A nanobody against a bacterial RelE/StbE toxin

A phenylalanine ends the chain of this target, a RelE/StbE family mRNA interferase toxin from a bacterial type II toxin-antitoxin system. Its ring sat at one side of a site that also included a short helix, hydrophobic strand residues, and both basic and acidic side chains. The binder was a 118-residue nanobody, numbered sequentially along its chain rather than by an antibody scheme. All structures and binding effects described here came from computation, not experiment.

Target sequence: MEFFPEAISDLKKVEKSVALRVLNKLKWISENFSEITPESLTGKLKGLFKLRVGNWRVIYSVDRKKKVIKIYMVAHRSKIYKF

Starting nanobody: EVQLVESGGGLVQPGGSLRLSCAASDYTHIIIATGWYRQAPGKGREFVAAIEFDDTTEYADSVKGRFTISRDNSKNTVYLQMNSLRAEDTAVYYCAALLIGRSSKVYWGQGTQVTVSS

In silico complex, binder last:
């Protein structure tokens, strides 16, 4: 798993129990690439996925050649809807 | 950086419709969510609707069933279709965007006035 600096900072701001749930789900995804449905998005959005952990959202991509997931950000759904 | 330009505001009678547009001027950044917010005189800014990159939508309870948010990726534009407008919908409407990898920064437009009056 490769974390962008913003994603690391985001995880430090969430409750420990939420952070552990997020990391456990991301670990499962990294170990089970064949379980991920191909994304239909095109252009710059191609390869982007959203993981839902309760009220939290994780934006990530899958590099199938390198067999690595890249984590861009973690945000509470209310932050997206209640700026 | 990204600049957002709202348009489509105006004066409309109760029960009428308007369509707001939010055009992003910078194609070098990936927008993962766009939202609409409104602020009536003497009130705080309130959430109206949002759309994410995967077309997931969310609406404030006060607008559900009347407003529809949509996205046109070919034009890098997000729309808010406002139907069955009421006097309570009178406000300045702002769009805002959240960019990939920039969860700590929200980019705002300058706003467009919507007035619902007889």
């Amino acid at each position: 798993m490769e974390f962008f600096p913003e994603a690391i900072s985001d995880l430090k701001k969430v409750e420990k129990s939420v952070a552990l749930r997020v990391l456990n789900k991301l670990k499962w995804i990294s170990e089970n690439f064949s379980e991920i449905t191909p994304e239909s998005l095109t252009g710059k959005l191609k390869g982007l996925f959203k993981l839902r952990v309760g009220n939290w959202r994780v934006i990530y991509s899958v590099d199938r050649k390198k067999k690595v997931i890249k984590i861009y950000m973690v945000a509470h759904r209310s932050k997206i809807y209640k700026f | 950086e990204v600049q957002l330009v709202e348009s489509g505001g105006g004066l409309v009678q109760p029960g009428g419709s308007l369509r707001l547009s939010c055009a992003a001027s910078d194609y070098t950044h990936i927008i993962i969510a766009t939202g609409w917010y409104r602020q009536a005189p003497g009130k705080g800014r309130e959430f109206v609707a949002a759309i994410e990159f995967d077309d997931t939508t969310e609406y404030a309870d006060s607008v559900k069933g009347r407003f529809t948010i949509s996205r046109d990726n070919s034009k890098n534009t997000v729309y808010l279709q406002m139907n069955s407008l009421r006097a309570e919908d009178t406000a300045v409407y702002y769009c805002a965007a959240l960019l990939i990898g920039r969860s700590s920064k929200v980019y705002w437009g300058q706003g467009t006035q919507v007035t619902v009056s007889s």

At the start, the nanobody's framework and CDR3 surrounded that terminal residue, target Phe83, while CDR2 faced target Lys50 and Tyr81. Each mutant was made from the working design, the best so far, and compared with it.

D54W/S103Y replaced CDR2 Asp54, which formed a salt bridge with target Lys50, and CDR3 Ser103, which hydrogen-bonded to target Glu6, Asp10 and Lys79. The mutant ranked far lower and could not be placed reliably on the target. Bulky rings probably suited these polar contacts poorly, though either mutation could have been responsible.

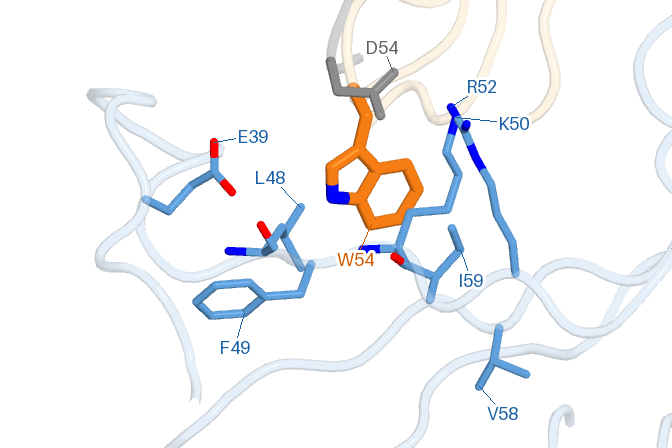
D54W laid onto the earlier pose near target Lys50 and Arg52, with the old side chain gray, the new one orange and target residues blue. These views use one predicted model apiece and draw its polar contacts as dashes; the discussion ignores those that don't recur across predictions.

I30G/S104R changed CDR1 Ile30, which lay against target Lys44, and CDR3 Ser104, whose backbone bonded to target Glu6. Predicted binding was improved, and this became the working design. The pose shifted, leaving Gly30 almost out of contact. Arg104 kept the backbone bond, lay along the target's Glu6 and Met73, formed a salt bridge with its Asp10 and bonded to its Tyr72 backbone. A long, positive side chain seemed to suit this acidic patch, although the glycine may also have contributed.

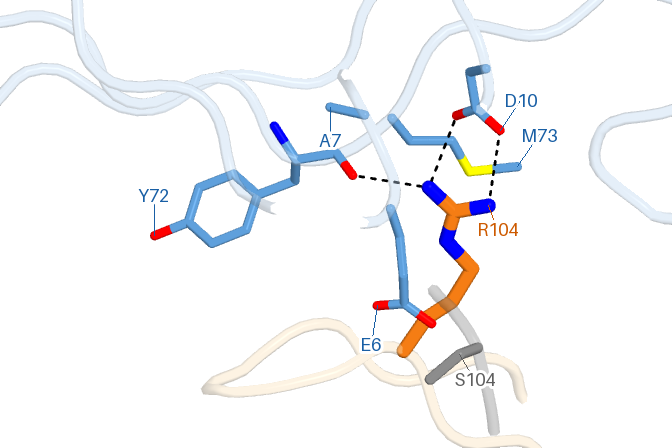
S104R near target Glu6, Asp10, Tyr72 and Met73, with the old binder laid onto the new pose.

In G101A/V106I, both mutations fell in CDR3, where Gly101 grazed target Phe4 and Tyr72 and Val106 rested on target Phe83. The mutant was predicted to bind worse. Ala101 and Ile106 made the same contacts as their predecessors, so the contacts did not explain the loss.

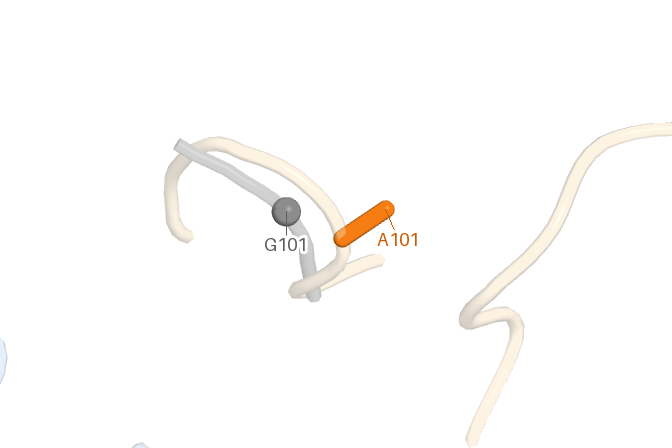
G101A, with no target residue close enough to be drawn.

R102L replaced a CDR3 arginine that only brushed target Phe4. Predicted binding was essentially unchanged, and the mutation was not kept. Leucine made similarly faint contact with target Phe4 and Glu6, suggesting that this side chain contributed little.

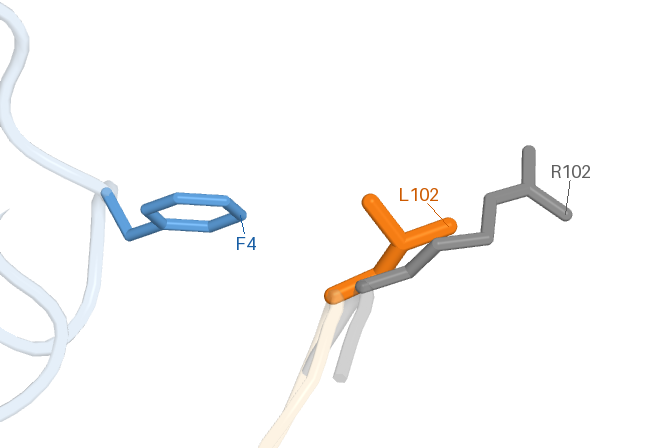
R102L beside target Phe4.

I100V removed one methyl group from a CDR3 residue that leaned on target Tyr72. The mutant ranked higher and became the working design. Valine leaned on the same ring, so the contacts offered no clear reason; the smaller side chain may simply have fitted more easily.

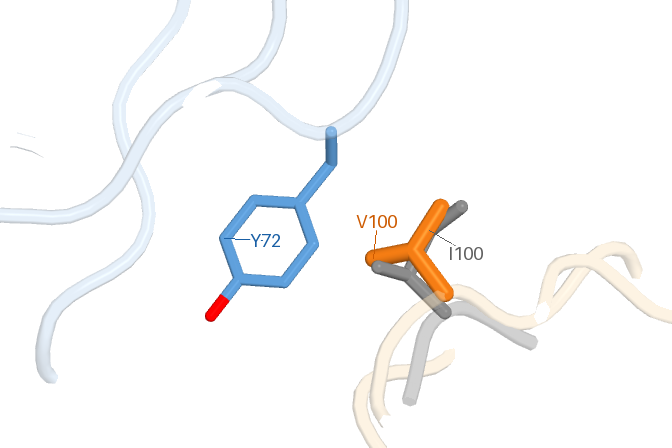
I100V beside target Tyr72.

A33S/T56D altered CDR1 Ala33, which scarcely reached target Ile80, and CDR2 Thr56, which hydrogen-bonded to target Lys50. This mutant was predicted to bind better, and both mutations were carried forward. Ser33 bonded to the backbone of target Ile80 and nestled against that residue and Phe83, while Asp56 formed salt bridges with target Lys50 and Arg52. Framework Tyr37 also moved its hydrogen bond from the backbone of target Tyr81 to that of Phe83. Both the added hydroxyl and the added charge plausibly helped, but their shares could not be separated.

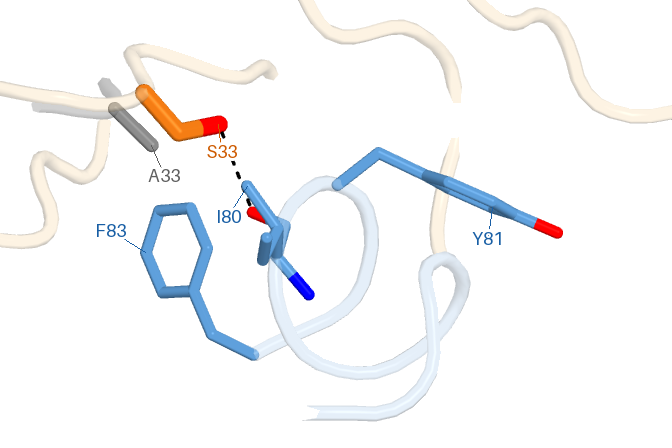
A33S among target Ile80, Tyr81 and Phe83.

A50Y/G101L enlarged CDR2 Ala50, which touched target Tyr81, and Gly101, at the edge of target Phe4 and Tyr72. Predicted binding was sharply reduced. Tyr50 contacted target Ile80 and Tyr81, and Leu101 reached target Tyr72, but Ser33 lost its hold on the target's C-terminal tail. The added bulk may have displaced the tail, at a cost that the new contacts did not repay.

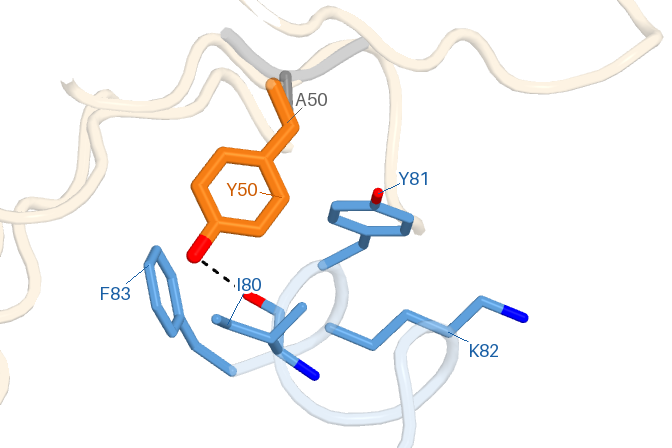
A50Y near target Ile80, Tyr81, Lys82 and Phe83.

G101Y/V106I again changed the glycine near target Phe4 and Tyr72 and the valine on target Phe83. It ranked far lower. Tyr101 made no more than glancing contact, Ile106 stayed on Phe83, and the binder's Tyr37 returned to the backbone of target Tyr81. Alanine, leucine and tyrosine at 101 had now all accompanied losses, perhaps because the loop needed glycine's backbone freedom, but each had come with a second mutation.

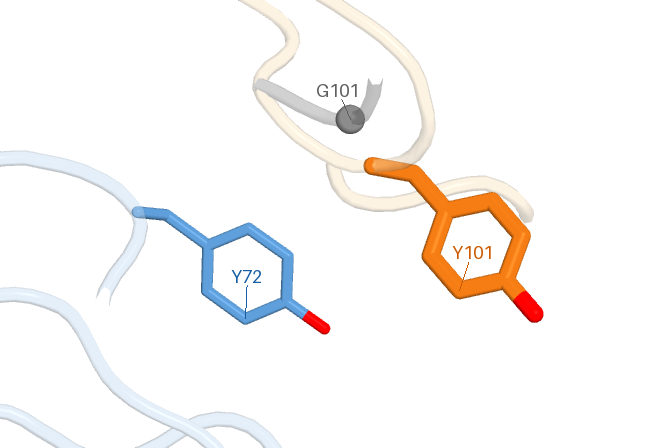
G101Y near target Tyr72.

E58Y/S103G replaced CDR2 Glu58, which paired with target Arg77 and touched target Tyr81, and Ser103, by now only skimming target Glu6. The mutant ranked about level and was not adopted. Tyr58 kept the Tyr81 contact without the salt bridge, and Gly103 remained marginal. That salt bridge appeared dispensable, unless the two mutations offset each other.

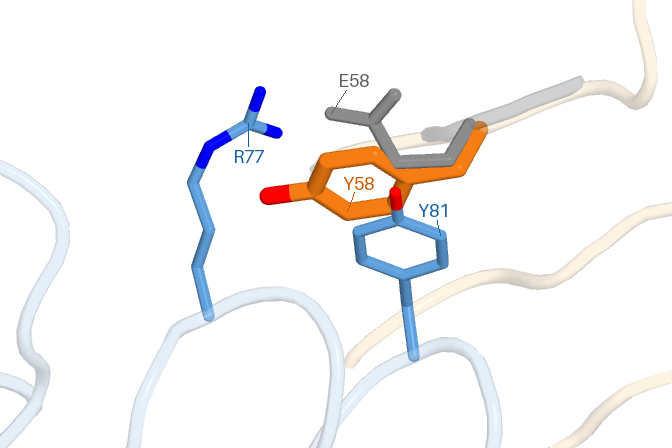
E58Y beside target Arg77 and Tyr81.

E52D/F53Y made two conservative changes in CDR2. Glu52 had paired with target Lys50 and touched target Ile80, while Phe53 sat among target Leu48, Phe49, Lys50 and Ile59. The mutant was predicted to bind much worse. Asp52 kept the salt bridge but traded Ile80 for target Tyr81, and Tyr53 left Leu48 and Phe49 for target Leu45. A shorter acid, or a hydroxyl in a largely hydrophobic pocket, could each have upset the fit.

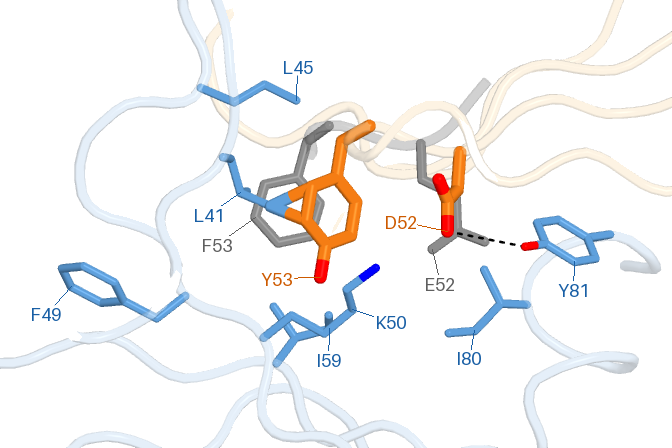
E52D/F53Y near target Leu45, Phe49, Lys50, Ile59, Ile80 and Tyr81.

S33W/L98N exchanged the serine bonded to target Ile80 and CDR3 Leu98, which lay against target Met73 and Phe83. Predicted binding was greatly reduced. Trp33 touched the target's Ile80, Tyr81 and Phe83 but made no backbone bond, and Asn98 hardly reached Met73. Lost hydrogen bonding and lost hydrophobic contact were both plausible causes.

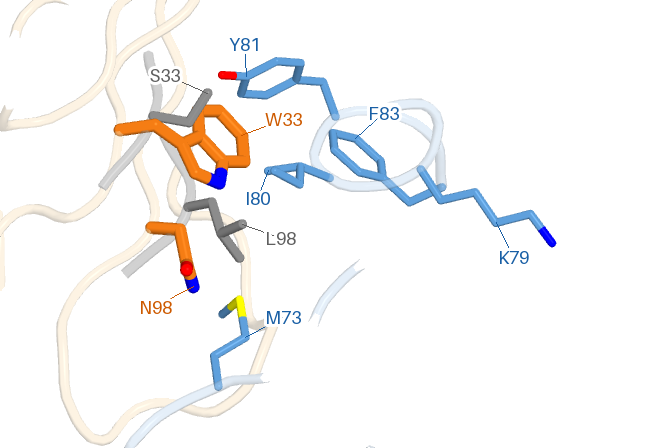
S33W/L98N near target Met73, Ile80, Tyr81 and Phe83.

E58Y/V100I replaced Glu58, the partner of target Arg77 and Tyr81, and restored isoleucine at the position touching target Tyr72. The mutant ranked lower. Tyr58 again kept only Tyr81; Ile100 additionally reached target Ile59, but the binder's Leu98 lost target Met73. Isoleucine was the likelier cause, since valine had outranked it in a single mutant and E58Y had been tolerated alongside S103G.

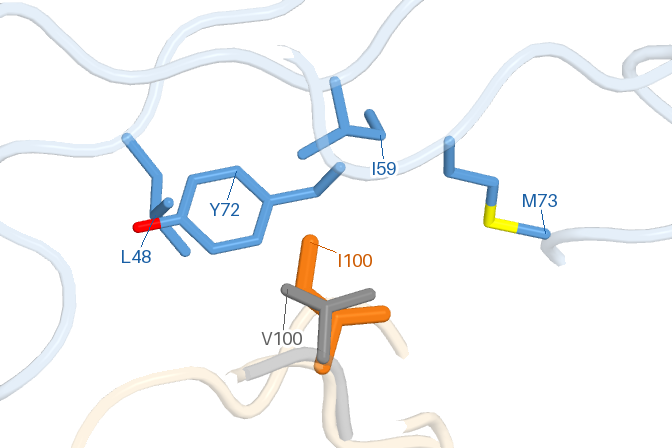
V100I near target Leu48, Ile59, Tyr72 and Met73.

S33D put a carboxylate in place of the hydroxyl that bonded to target Ile80, close to target Phe83. The mutant was predicted to bind far worse. Asp33 touched only target Tyr81, and the binder's Tyr37 lost its bond to the Phe83 backbone. A charged aspartate cannot donate a hydrogen bond as serine can, and it was probably costly to bury beside the hydrophobic tail.

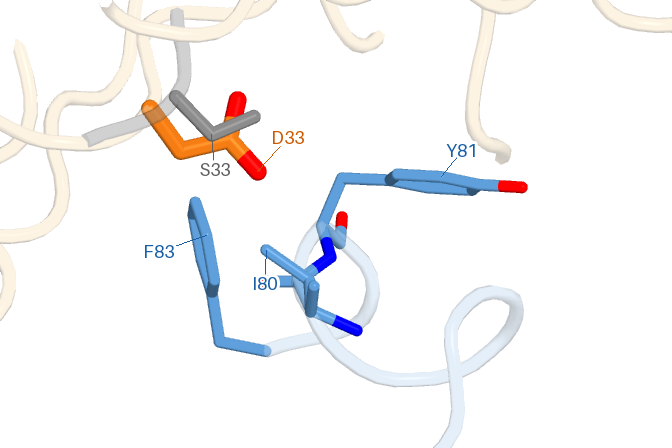
S33D among target Ile80, Tyr81 and Phe83.

F53V/L98V shrank two hydrophobic residues: Phe53, in the pocket around target Leu48 and Ile59, and Leu98, on target Met73 and Phe83. The ranking fell steeply. Val53 only grazed the pocket's edge, Val98 retained Phe83 alone, and the binder's Ser33 came away from the tail. Valine seemed too short to fill either space, though the blame could not be divided.

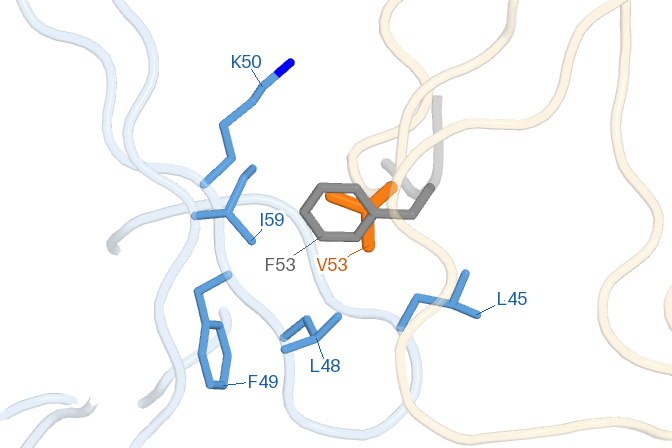
F53V near target Leu45, Leu48, Phe49, Lys50 and Ile59.

D56W/R104I removed the charges of Asp56, paired with target Lys50 and Arg52, and Arg104, paired with target Asp10. Predicted binding was much reduced. The nanobody took a different pose, with Trp56 against target Arg64 and Ile104 among target Leu48, Ile59, Met73 and Phe83. The lost salt bridges had probably helped to set the binder's orientation.

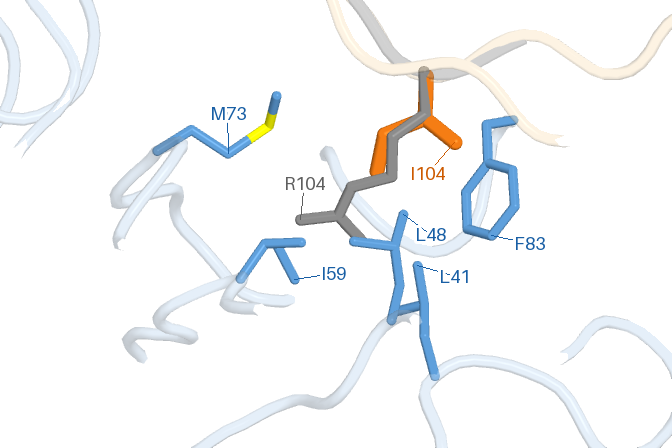
R104I near target Leu48, Ile59, Met73 and Phe83, with the old binder laid onto the new pose.

L98Y placed an aromatic ring where leucine met target Met73 and Phe83. The mutant was predicted to bind worse. Tyr98 kept both partners, but the binder's Ser33 lost its bond to target Ile80. The larger side chain may have pushed the tail out of position.

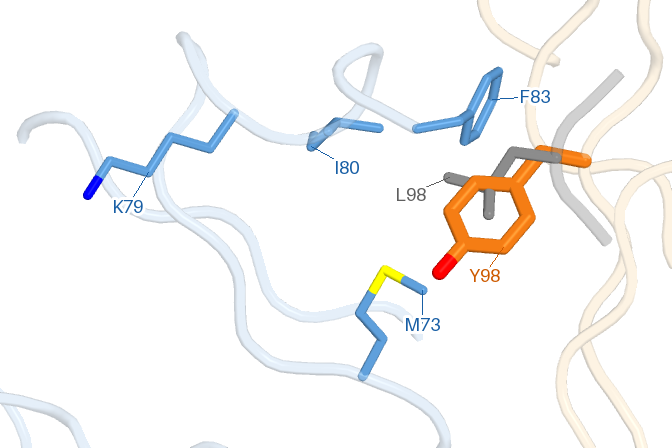
L98Y near target Met73, Ile80 and Phe83.

R104S reverted the arginine that spanned target Glu6, Asp10, Tyr72 and Met73. This mutant ranked far lower. Ser104 bonded only to Glu6, with no salt bridge and no reach to the strand. Because the mutation stood alone, it showed that the working design's predicted binding depended heavily on Arg104, probably through both its length and its charge.

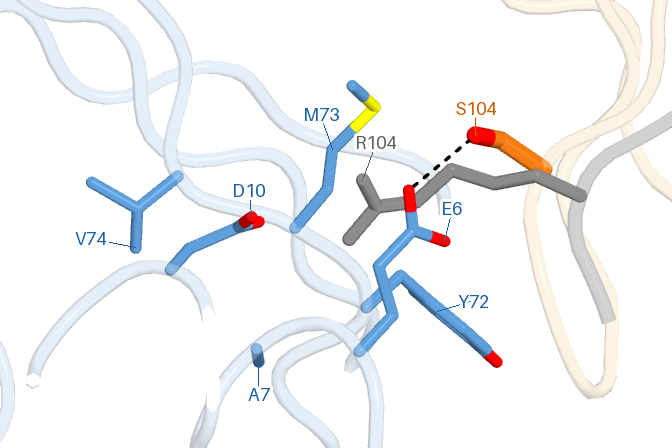
R104S near target Glu6, Asp10, Tyr72 and Met73.

L98P substituted proline for the leucine on target Met73 and Phe83. Predicted binding dropped markedly. Pro98 touched only Phe83, and the binder's Ser33 again lost target Ile80. Proline may have strained the backbone, but the wider pattern suggested a need for leucine's particular shape, since the Ile80 bond was missing in every mutant at this position.

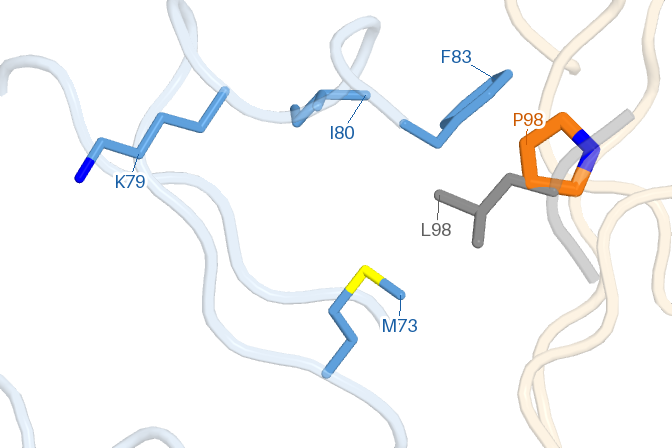
L98P near target Met73, Ile80 and Phe83.

S33G/R104F removed the hydroxyl bonded to target Ile80 and the positive charge paired with target Asp10. The mutant was predicted to bind far worse, and no dependable pose emerged. Losing polar anchors in two parts of the site was the likely reason, consistent with the single mutants at each position.

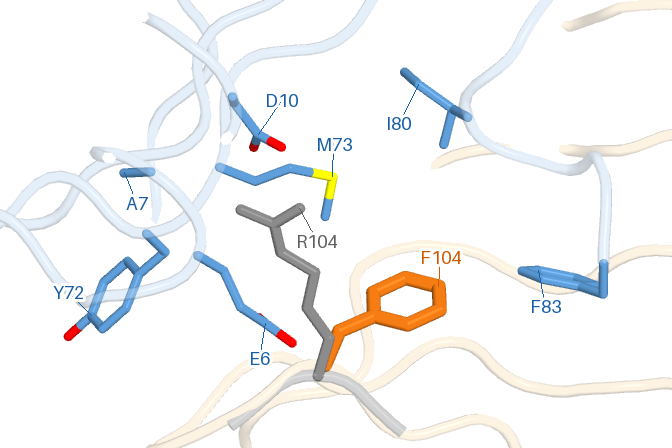
R104F near target Glu6, Asp10, Tyr72 and Met73.

The best design overall was I30G/A33S/T56D/I100V/S104R. It ranked far higher than the starting nanobody, and its interface was predicted with confidence.

Final nanobody: EVQLVESGGGLVQPGGSLRLSCAASDYTHGIISTGWYRQAPGKGREFVAAIEFDDDTEYADSVKGRFTISRDNSKNTVYLQMNSLRAEDTAVYYCAALLVGRSRKVYWGQGTQVTVSS

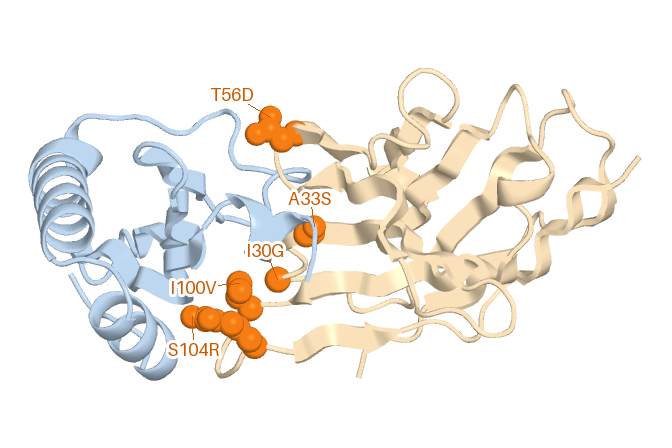
The final complex, with the target pale blue, the binder pale orange and the side chains that differ from the start as orange spheres.

For this target, the predictions favored a close fit around the C-terminal tail. Binder Ser33 and Tyr37 supplied hydroxyls to the backbone of target Ile80 and Phe83, while binder Ala96, Leu98 and Val106 surrounded the Phe83 ring and binder Phe47 and Ala50 met target Tyr81. Position 33 did best with a small, neutral hydrogen-bond donor, and position 98 with leucine rather than tyrosine or proline. Nearby, valine at 100 suited target Tyr72 better than isoleucine, and phenylalanine at 53 filled the pocket at target Leu48, Phe49 and Ile59.

The predictions also favored complementary charges: arginine at binder position 104 for target Glu6 and Asp10, and an acidic CDR2, with Glu52, Asp54 and Asp56 facing the target's Lys50 and Arg52 patch and Asp55 paired with its Lys44. Binder positions 58, 102 and, in the later pose, 103 appeared more tolerant. The changes to avoid were removing Arg104, putting an acid at 33 and, on the weaker evidence of paired mutations, replacing CDR2's Lys50-facing acids with aromatics, altering Phe53, or enlarging Ala50 or Gly101.